Designing a minibinder against a histidine phosphatase family protein

The surface this binder covered in the models was a broad, largely hydrophobic patch on a histidine phosphatase family protein from Actinomycetota. It ran across several strands and onto neighbouring helices and loops rich in leucine and phenylalanine, with charged residues scattered among them.

Target sequence: MTGRILYLIRHGRSDFEWAGDRWASVRGEQWDPPLSDKGREQAGLLARRLRVMDLDPFIVYSSPLRRASETAEAFAREAGTTVSFDDELVEAHIGGWEGKPFEEIIESDPEVMQHIRHQRAIWHRAPDAEGGDRFRARVHDAVERLLHKHPDENLLVFAHGGVINAYVGELLALRQEMFFLPENTSLNSIDVEGDTRGVRFLNDVLHLTDPHFFE

Starting minibinder, 66 residues: MIRSDDIEIFRTAKGRLIVVADEVTTGNITYAPRVYEKDGKLYLEVTITFNGKTKTFVYELVSKLD

Predicted complex (target, then binder):
Amino acid sequence: MTGRILYLIRHGRSDFEWAGDRWASVRGEQWDPPLSDKGREQAGLLARRLRVMDLDPFIVYSSPLRRASETAEAFAREAGTTVSFDDELVEAHIGGWEGKPFEEIIESDPEVMQHIRHQRAIWHRAPDAEGGDRFRARVHDAVERLLHKHPDENLLVFAHGGVINAYVGELLALRQEMFFLPENTSLNSIDVEGDTRGVRFLNDVLHLTDPHFFE
Amino acid sequence: MIRSDDIEIFRTAKGRLIVVADEVTTGNITYAPRVYEKDGKLYLEVTITFNGKTKTFVYELVSKLD
Repeated sequence: MTGRILYLIRHGRSDFEWAGDRWASVRGEQWDPPLSDKGREQAGLLARRLRVMDLDPFIVYSSPLRRASETAEAFAREAGTTVSFDDELVEAHIGGWEGKPFEEIIESDPEVMQHIRHQRAIWHRAPDAEGGDRFRARVHDAVERLLHKHPDENLLVFAHGGVINAYVGELLALRQEMFFLPENTSLNSIDVEGDTRGVRFLNDVLHLTDPHFFE
Repeated sequence: MIRSDDIEIFRTAKGRLIVVADEVTTGNITYAPRVYEKDGKLYLEVTITFNGKTKTFVYELVSKLD
């Protein structure tokens, strides 16, 4: 094997009924639910899979948002390693829509349903939203910085569906902001060799669909 | 420089996206794709191998992303 692997990993299922306060950071407030019970089960299955995948040497990075950090920590705990956090790995900022139920969003912006019917991303419509171009640039720059900082290690990067779409979409020169829906705990693999990035496989959840395969 | 010249992306009938590349091994896991046509429909078969064990998935392909 020449080169190394970047894994972009989506967090486990979050607790959609979380009523806690928004998570505030220097970059703004974001809804910050923990993993649900189902999400913790998914994280455990992922962690057991990762332990047997011959990933050494590797480094673990995560978005600091709880759903991602808890997913990463499940693996790091089993592997006896640590998680490094990078604020640039957080999900797209959706401004005034953070934490709001979908029904409230529809009432506030009547055009949202039209965008959904045409399978378009709606998040750029939120008040004070980050915007697709800025988000894609932020994510691309963050992931590339991590790859350059660790030139000899496989990277596991625990983040979000938007982040995965932003990075992979940039590599593939796709115009769609959300060209696919990464499943919770999916592995999305990219080969890294010098300046070359090659997408290998997206949306691998074999640890969920056949967990005994890795035993 | 970033290159992805040998990769095709398809949307499956169930809405999942599948990347089609040449056979590749990453660590101790191999992904081996095969595209075939049956009854006028296009299919992707992916065989995943881990330490000698195999699992095969079959997807009906409905569109290609550009």

None of these binders was made or tested, so every structure and outcome here is a prediction.

At the start, the binder's L17 lay against target F179 and F180, and its V19 against target V199 and L202. Binder Y31 met target F201 and D204, while binder I48, F50 and F57 together covered target L206, F213 and F214. Each design below was built on the best one so far, called the parent. Residues belong to the binder unless marked as the target's.

Design 1. The R16L, I29W and F50Y variant was predicted to perform worse against the target than the parent. Originally, R16 formed a salt bridge with target E183, I29 touched target M53, and F50 nestled among target V52, F213 and F214. The variant could not be placed reliably. The lost charge, the bulky tryptophan or a hydroxyl in a greasy site could each have been responsible.

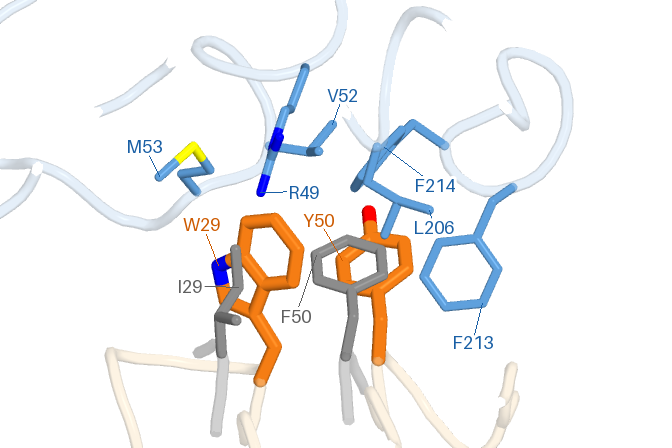
I29W and F50Y near target V52, M53, F213 and F214, with old side chains in gray, new ones in orange and target residues in blue. Each close-up shows one of several predicted models, with close polar atoms joined by dashes; the text follows the consensus of the predictions, so the two can differ.

Design 2. Computationally, the binder carrying I2F, L17S and F50L bound comparably to the parent. F2 reached target L172 as well as L171, while the smaller S17 lost target F179 and L50 lost target V52. Gains and losses may have cancelled, and the parent stayed.

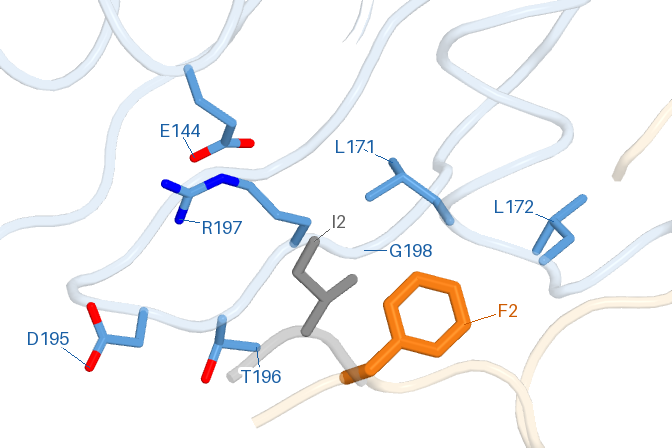
I2F beside target L171 and L172.

Design 3. Owing to L17F, I29V and Y31N, the complex was predicted to weaken greatly. No dependable binding arrangement emerged. Y31 had rested on target F201 and hydrogen-bonded to target D204, and a short asparagine would probably struggle to do both, although the other two replacements may have contributed.

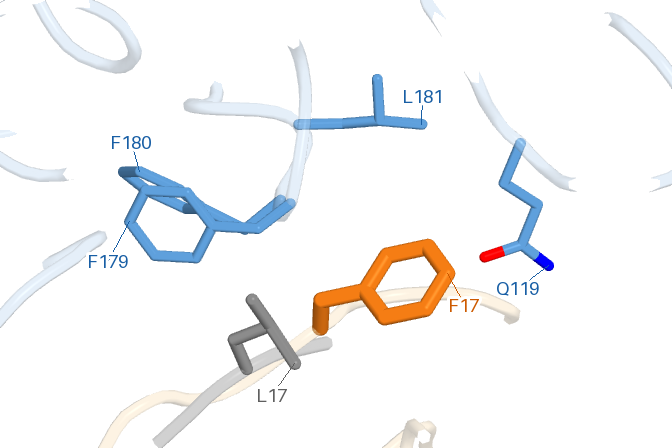
L17F beside target F179 and F180.

Design 4. The predicted outcome of L17A, V24A and T26V for engagement of the target was essentially no change. A17 still touched target F179 and F180, while A24 only grazed target R200, where valine had made firm contact. V26 spread from target I5 onto Y7, S189 and R200, perhaps compensating. None was kept.

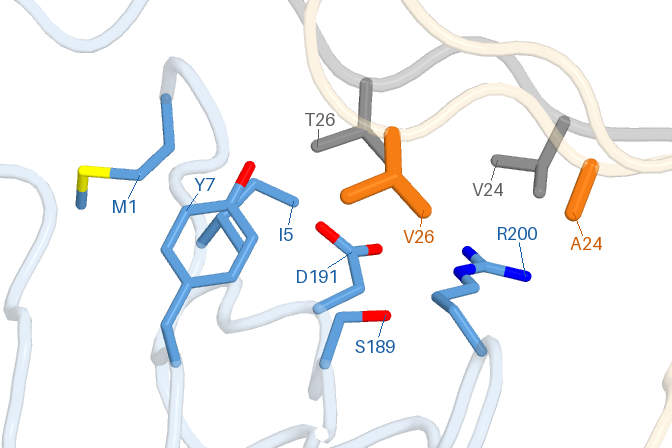
T26V and V24A near target I5, Y7, S189 and R200.

Design 5. Put simply, N28V and Y31R were expected to make this binder stick far less tightly than the parent. N28 had hydrogen-bonded to target D54 and the backbone of target V52, which a valine side chain cannot do. Arginine removed the aromatic ring lying on target F201. Either loss could have mattered, but the variant's position was too uncertain to tell.

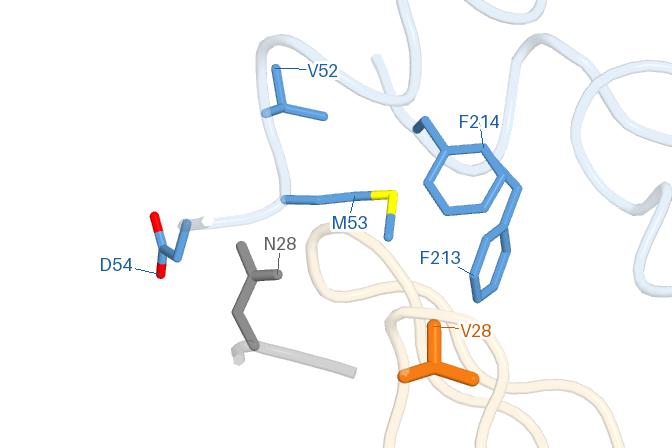
N28V near target V52, M53 and D54, with the variant laid onto the parent's pose.

Design 6. The R3W and V19M variant looked, in the model, like neither a better nor a worse binder than the parent. R3 had only brushed the target, and W3 found no lasting contact. M19 kept valine's partners, target V199 and L202, suggesting that this site accepted a longer hydrophobic side chain. The parent was retained.

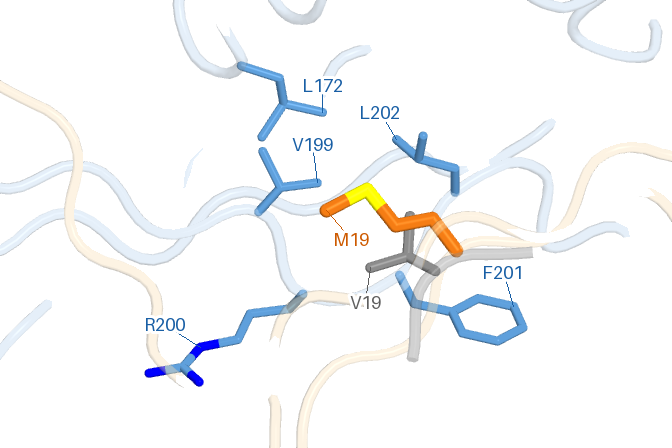
V19M beside target V199 and L202.

Design 7. Against the target, the S4N, I18K and N51K variant was predicted to perform better than the parent. S4 had skimmed target R197, whereas N4 settled against target G198. K18 came just within reach of target L202 and N203, and position 51 still made no stable contact. Elsewhere, A21 gained target R200 and I29 gained target F214. A closer loop fit may have helped, though no replacement was tried alone. All three were carried forward.

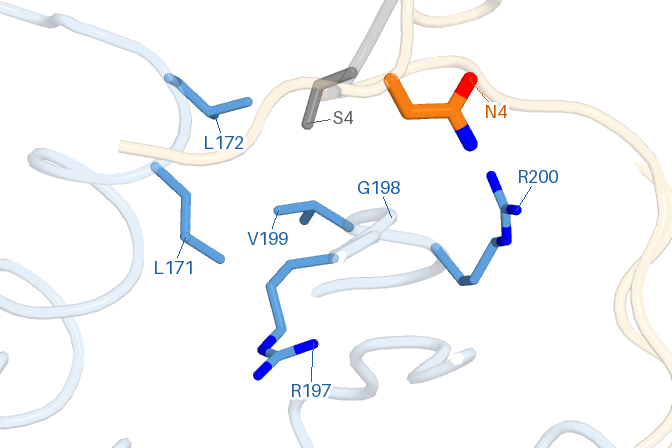
S4N beside target R197, G198 and V199.

Design 8. Computationally, the binder carrying R3K and T26P bound unfavorably compared with the parent. K3 gained a backbone-to-backbone hydrogen bond with target R197, while P26 kept target I5 but lost the contact that threonine had made with target Y7. That loss may have outweighed the new bond, and the pair was dropped.

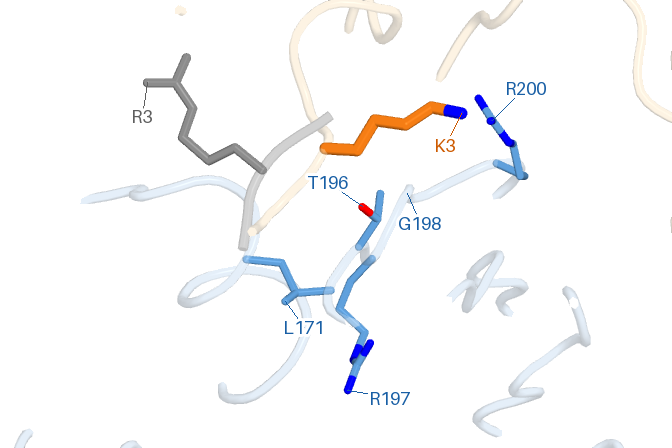
R3K near target T196, R197 and G198.

Design 9. With L17D, V19E and A21V, the modelled complex weakened sharply. In the parent, L17 lay on target F179, V19 on target V199 and L202, and A21 on target R200. The variant had no trustworthy placement. Burying two carboxylates against hydrophobic residues was a likely cost, since they would shed water without finding good partners, but crowding by V21 was also possible.

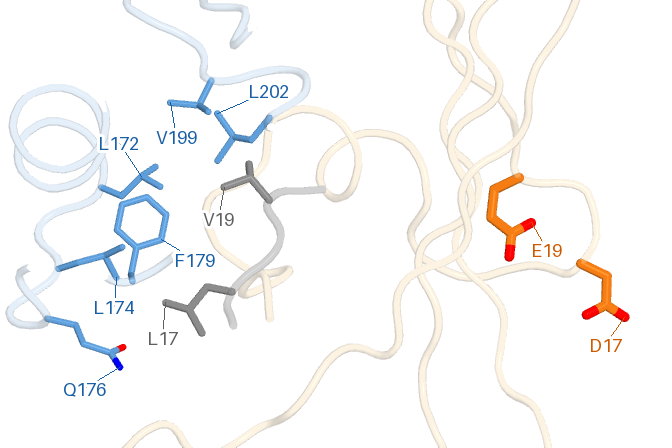
V19E and L17D near target F179, V199 and L202, with the variant laid onto the parent's pose.

Design 10. The computed outcome of I2N and L17I was an improvement in binding over the parent. N2 gave up isoleucine's contacts with target D195 and T196, while nearby N4 gained target L172 and hydrogen bonds to the backbone of target R197 and V199. I17 lost a backbone hydrogen bond to target F179 but touched both that ring and target F180. A reseated loop, broader hydrophobic coverage or both might explain the gain. This design became the parent.

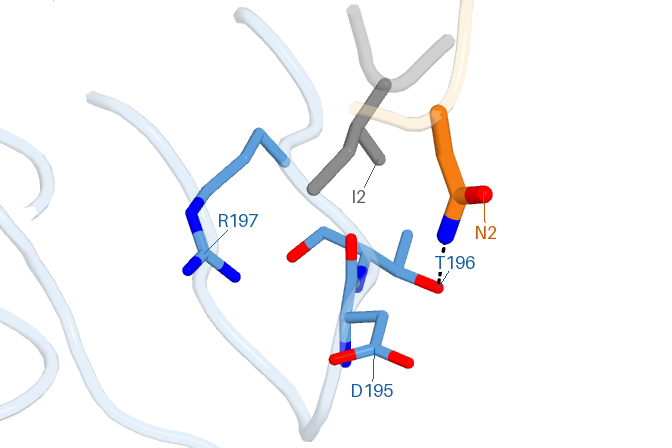
I2N near target D195, T196 and R197.

Design 11. Put simply, I7V was predicted to make the binder stick more tightly than the parent. Isoleucine had leaned on target V199, whereas valine, one carbon smaller, met target L172. This lone replacement earned the credit, perhaps because it fitted the space more comfortably, and it was kept.

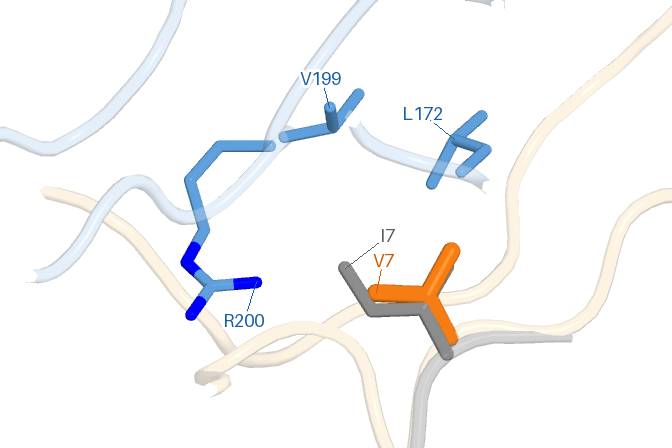
I7V beside target L172 and V199.

Design 12. The N4S and I17A variant looked like a far worse binder than the parent in the prediction. It replaced the asparagine bonded to the backbone of target R197 and V199, and trimmed the side chain covering target F179 and F180. No reliable pose was found. Both S4 and A17 had been tolerated in design 4, so the binder may since have come to depend more on these positions.

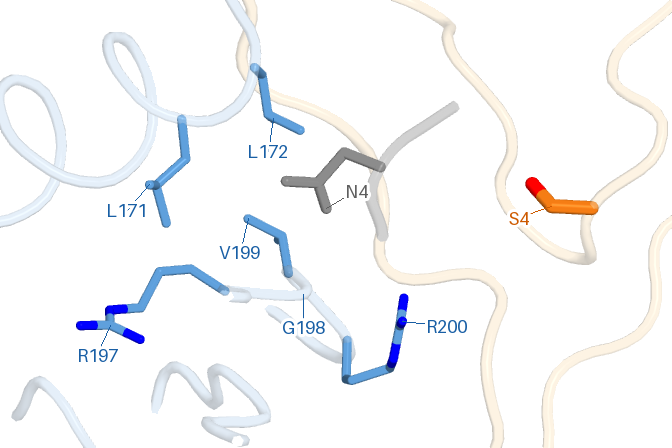
N4S near target L172, R197 and V199, with the variant laid onto the parent's pose.

Design 13. Against the target, the R16Q, T26P and L42K variant was predicted to outperform the parent. Positions 16 and 42 had no consistent target contact before or after. Unlike in design 8, P26 preserved contact with both target I5 and Y7, and binder Y31 gained a hydrogen bond to target Y7. Proline may have steadied a useful loop shape here, but its share could not be separated from the others. All three were carried forward.

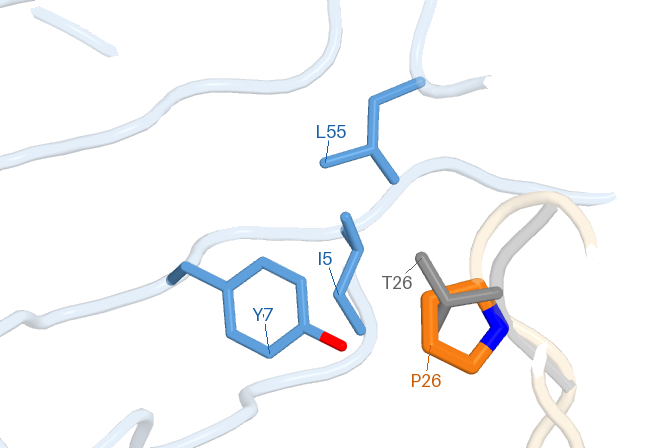
T26P beside target I5 and Y7.

Design 14. Computationally, the binder carrying V7L, A21R and F57D bound far less favorably than the parent. L7 only skimmed target L172, and R21 traded contact with target R200 for a hydrogen bond to the backbone of target V199. D57 lost phenylalanine's hold on target L206, a poor partner for a charge. Binder I9, V24 and P26 also lost contacts, suggesting a wider disturbance.

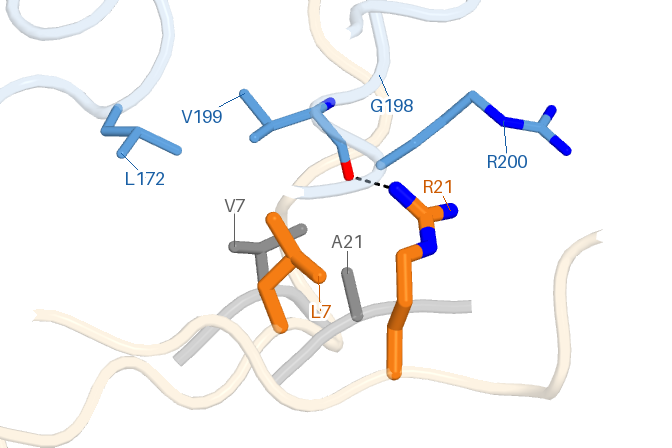
A21R and V7L near target L172, V199 and R200.

Design 15. With R3K alone, the modelled complex held together about as well as before. Both arginine and lysine made only glancing contact around target R197, and the parent stayed. This hinted that proline had caused the setback in design 8, although that parent was different.

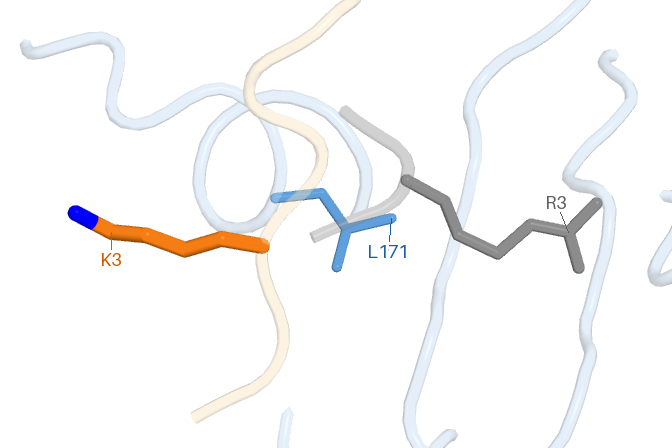
R3K near target L171, with the parent laid onto the variant's pose.

The best binder overall was design 13, predicted to bind far better than the start. It carried I2N, S4N, I7V, R16Q, L17I, I18K, T26P, L42K and N51K.

Final sequence: MNRNDDVEIFRTAKGQIKVVADEVTPGNITYAPRVYEKDGKKYLEVTITFKGKTKTFVYELVSKLD

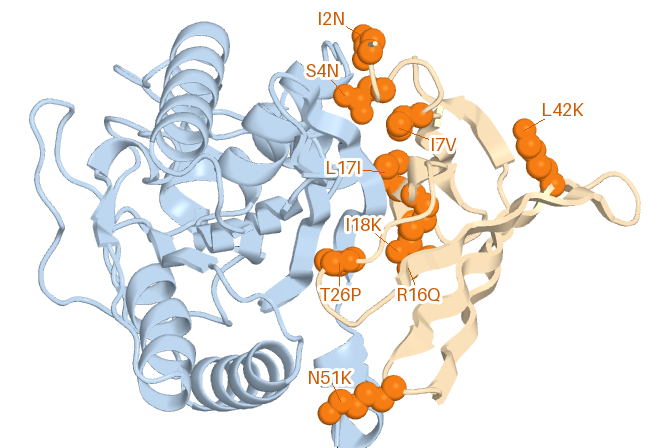
The final complex, with the target in pale blue, the binder in pale orange and side chains that differ from the start as orange spheres.

The predictions favored well-sized hydrophobic side chains across this surface: valine at binder position 7 for target L172, isoleucine at 17 for target F179 and F180, and valine or methionine at 19 for target V199 and L202. Binder I48, F50 and F57 covered the patch around target L206, F213 and F214. Polar anchors completed the interface, with N4 bonding to the target backbone, N28 to target V52 and D54, and Y31 to target Y7, R49 and D204 while resting on target F201. Proline at 26 appeared acceptable when contact with target Y7 survived, and position 3 offered little.

The predictions disfavored designs that put acidic residues at 17, 19 or 57, enlarged 7 and 21 together, or removed N4, N28 or Y31. Those replacements all came in combinations, so each is a caution rather than an isolated cause.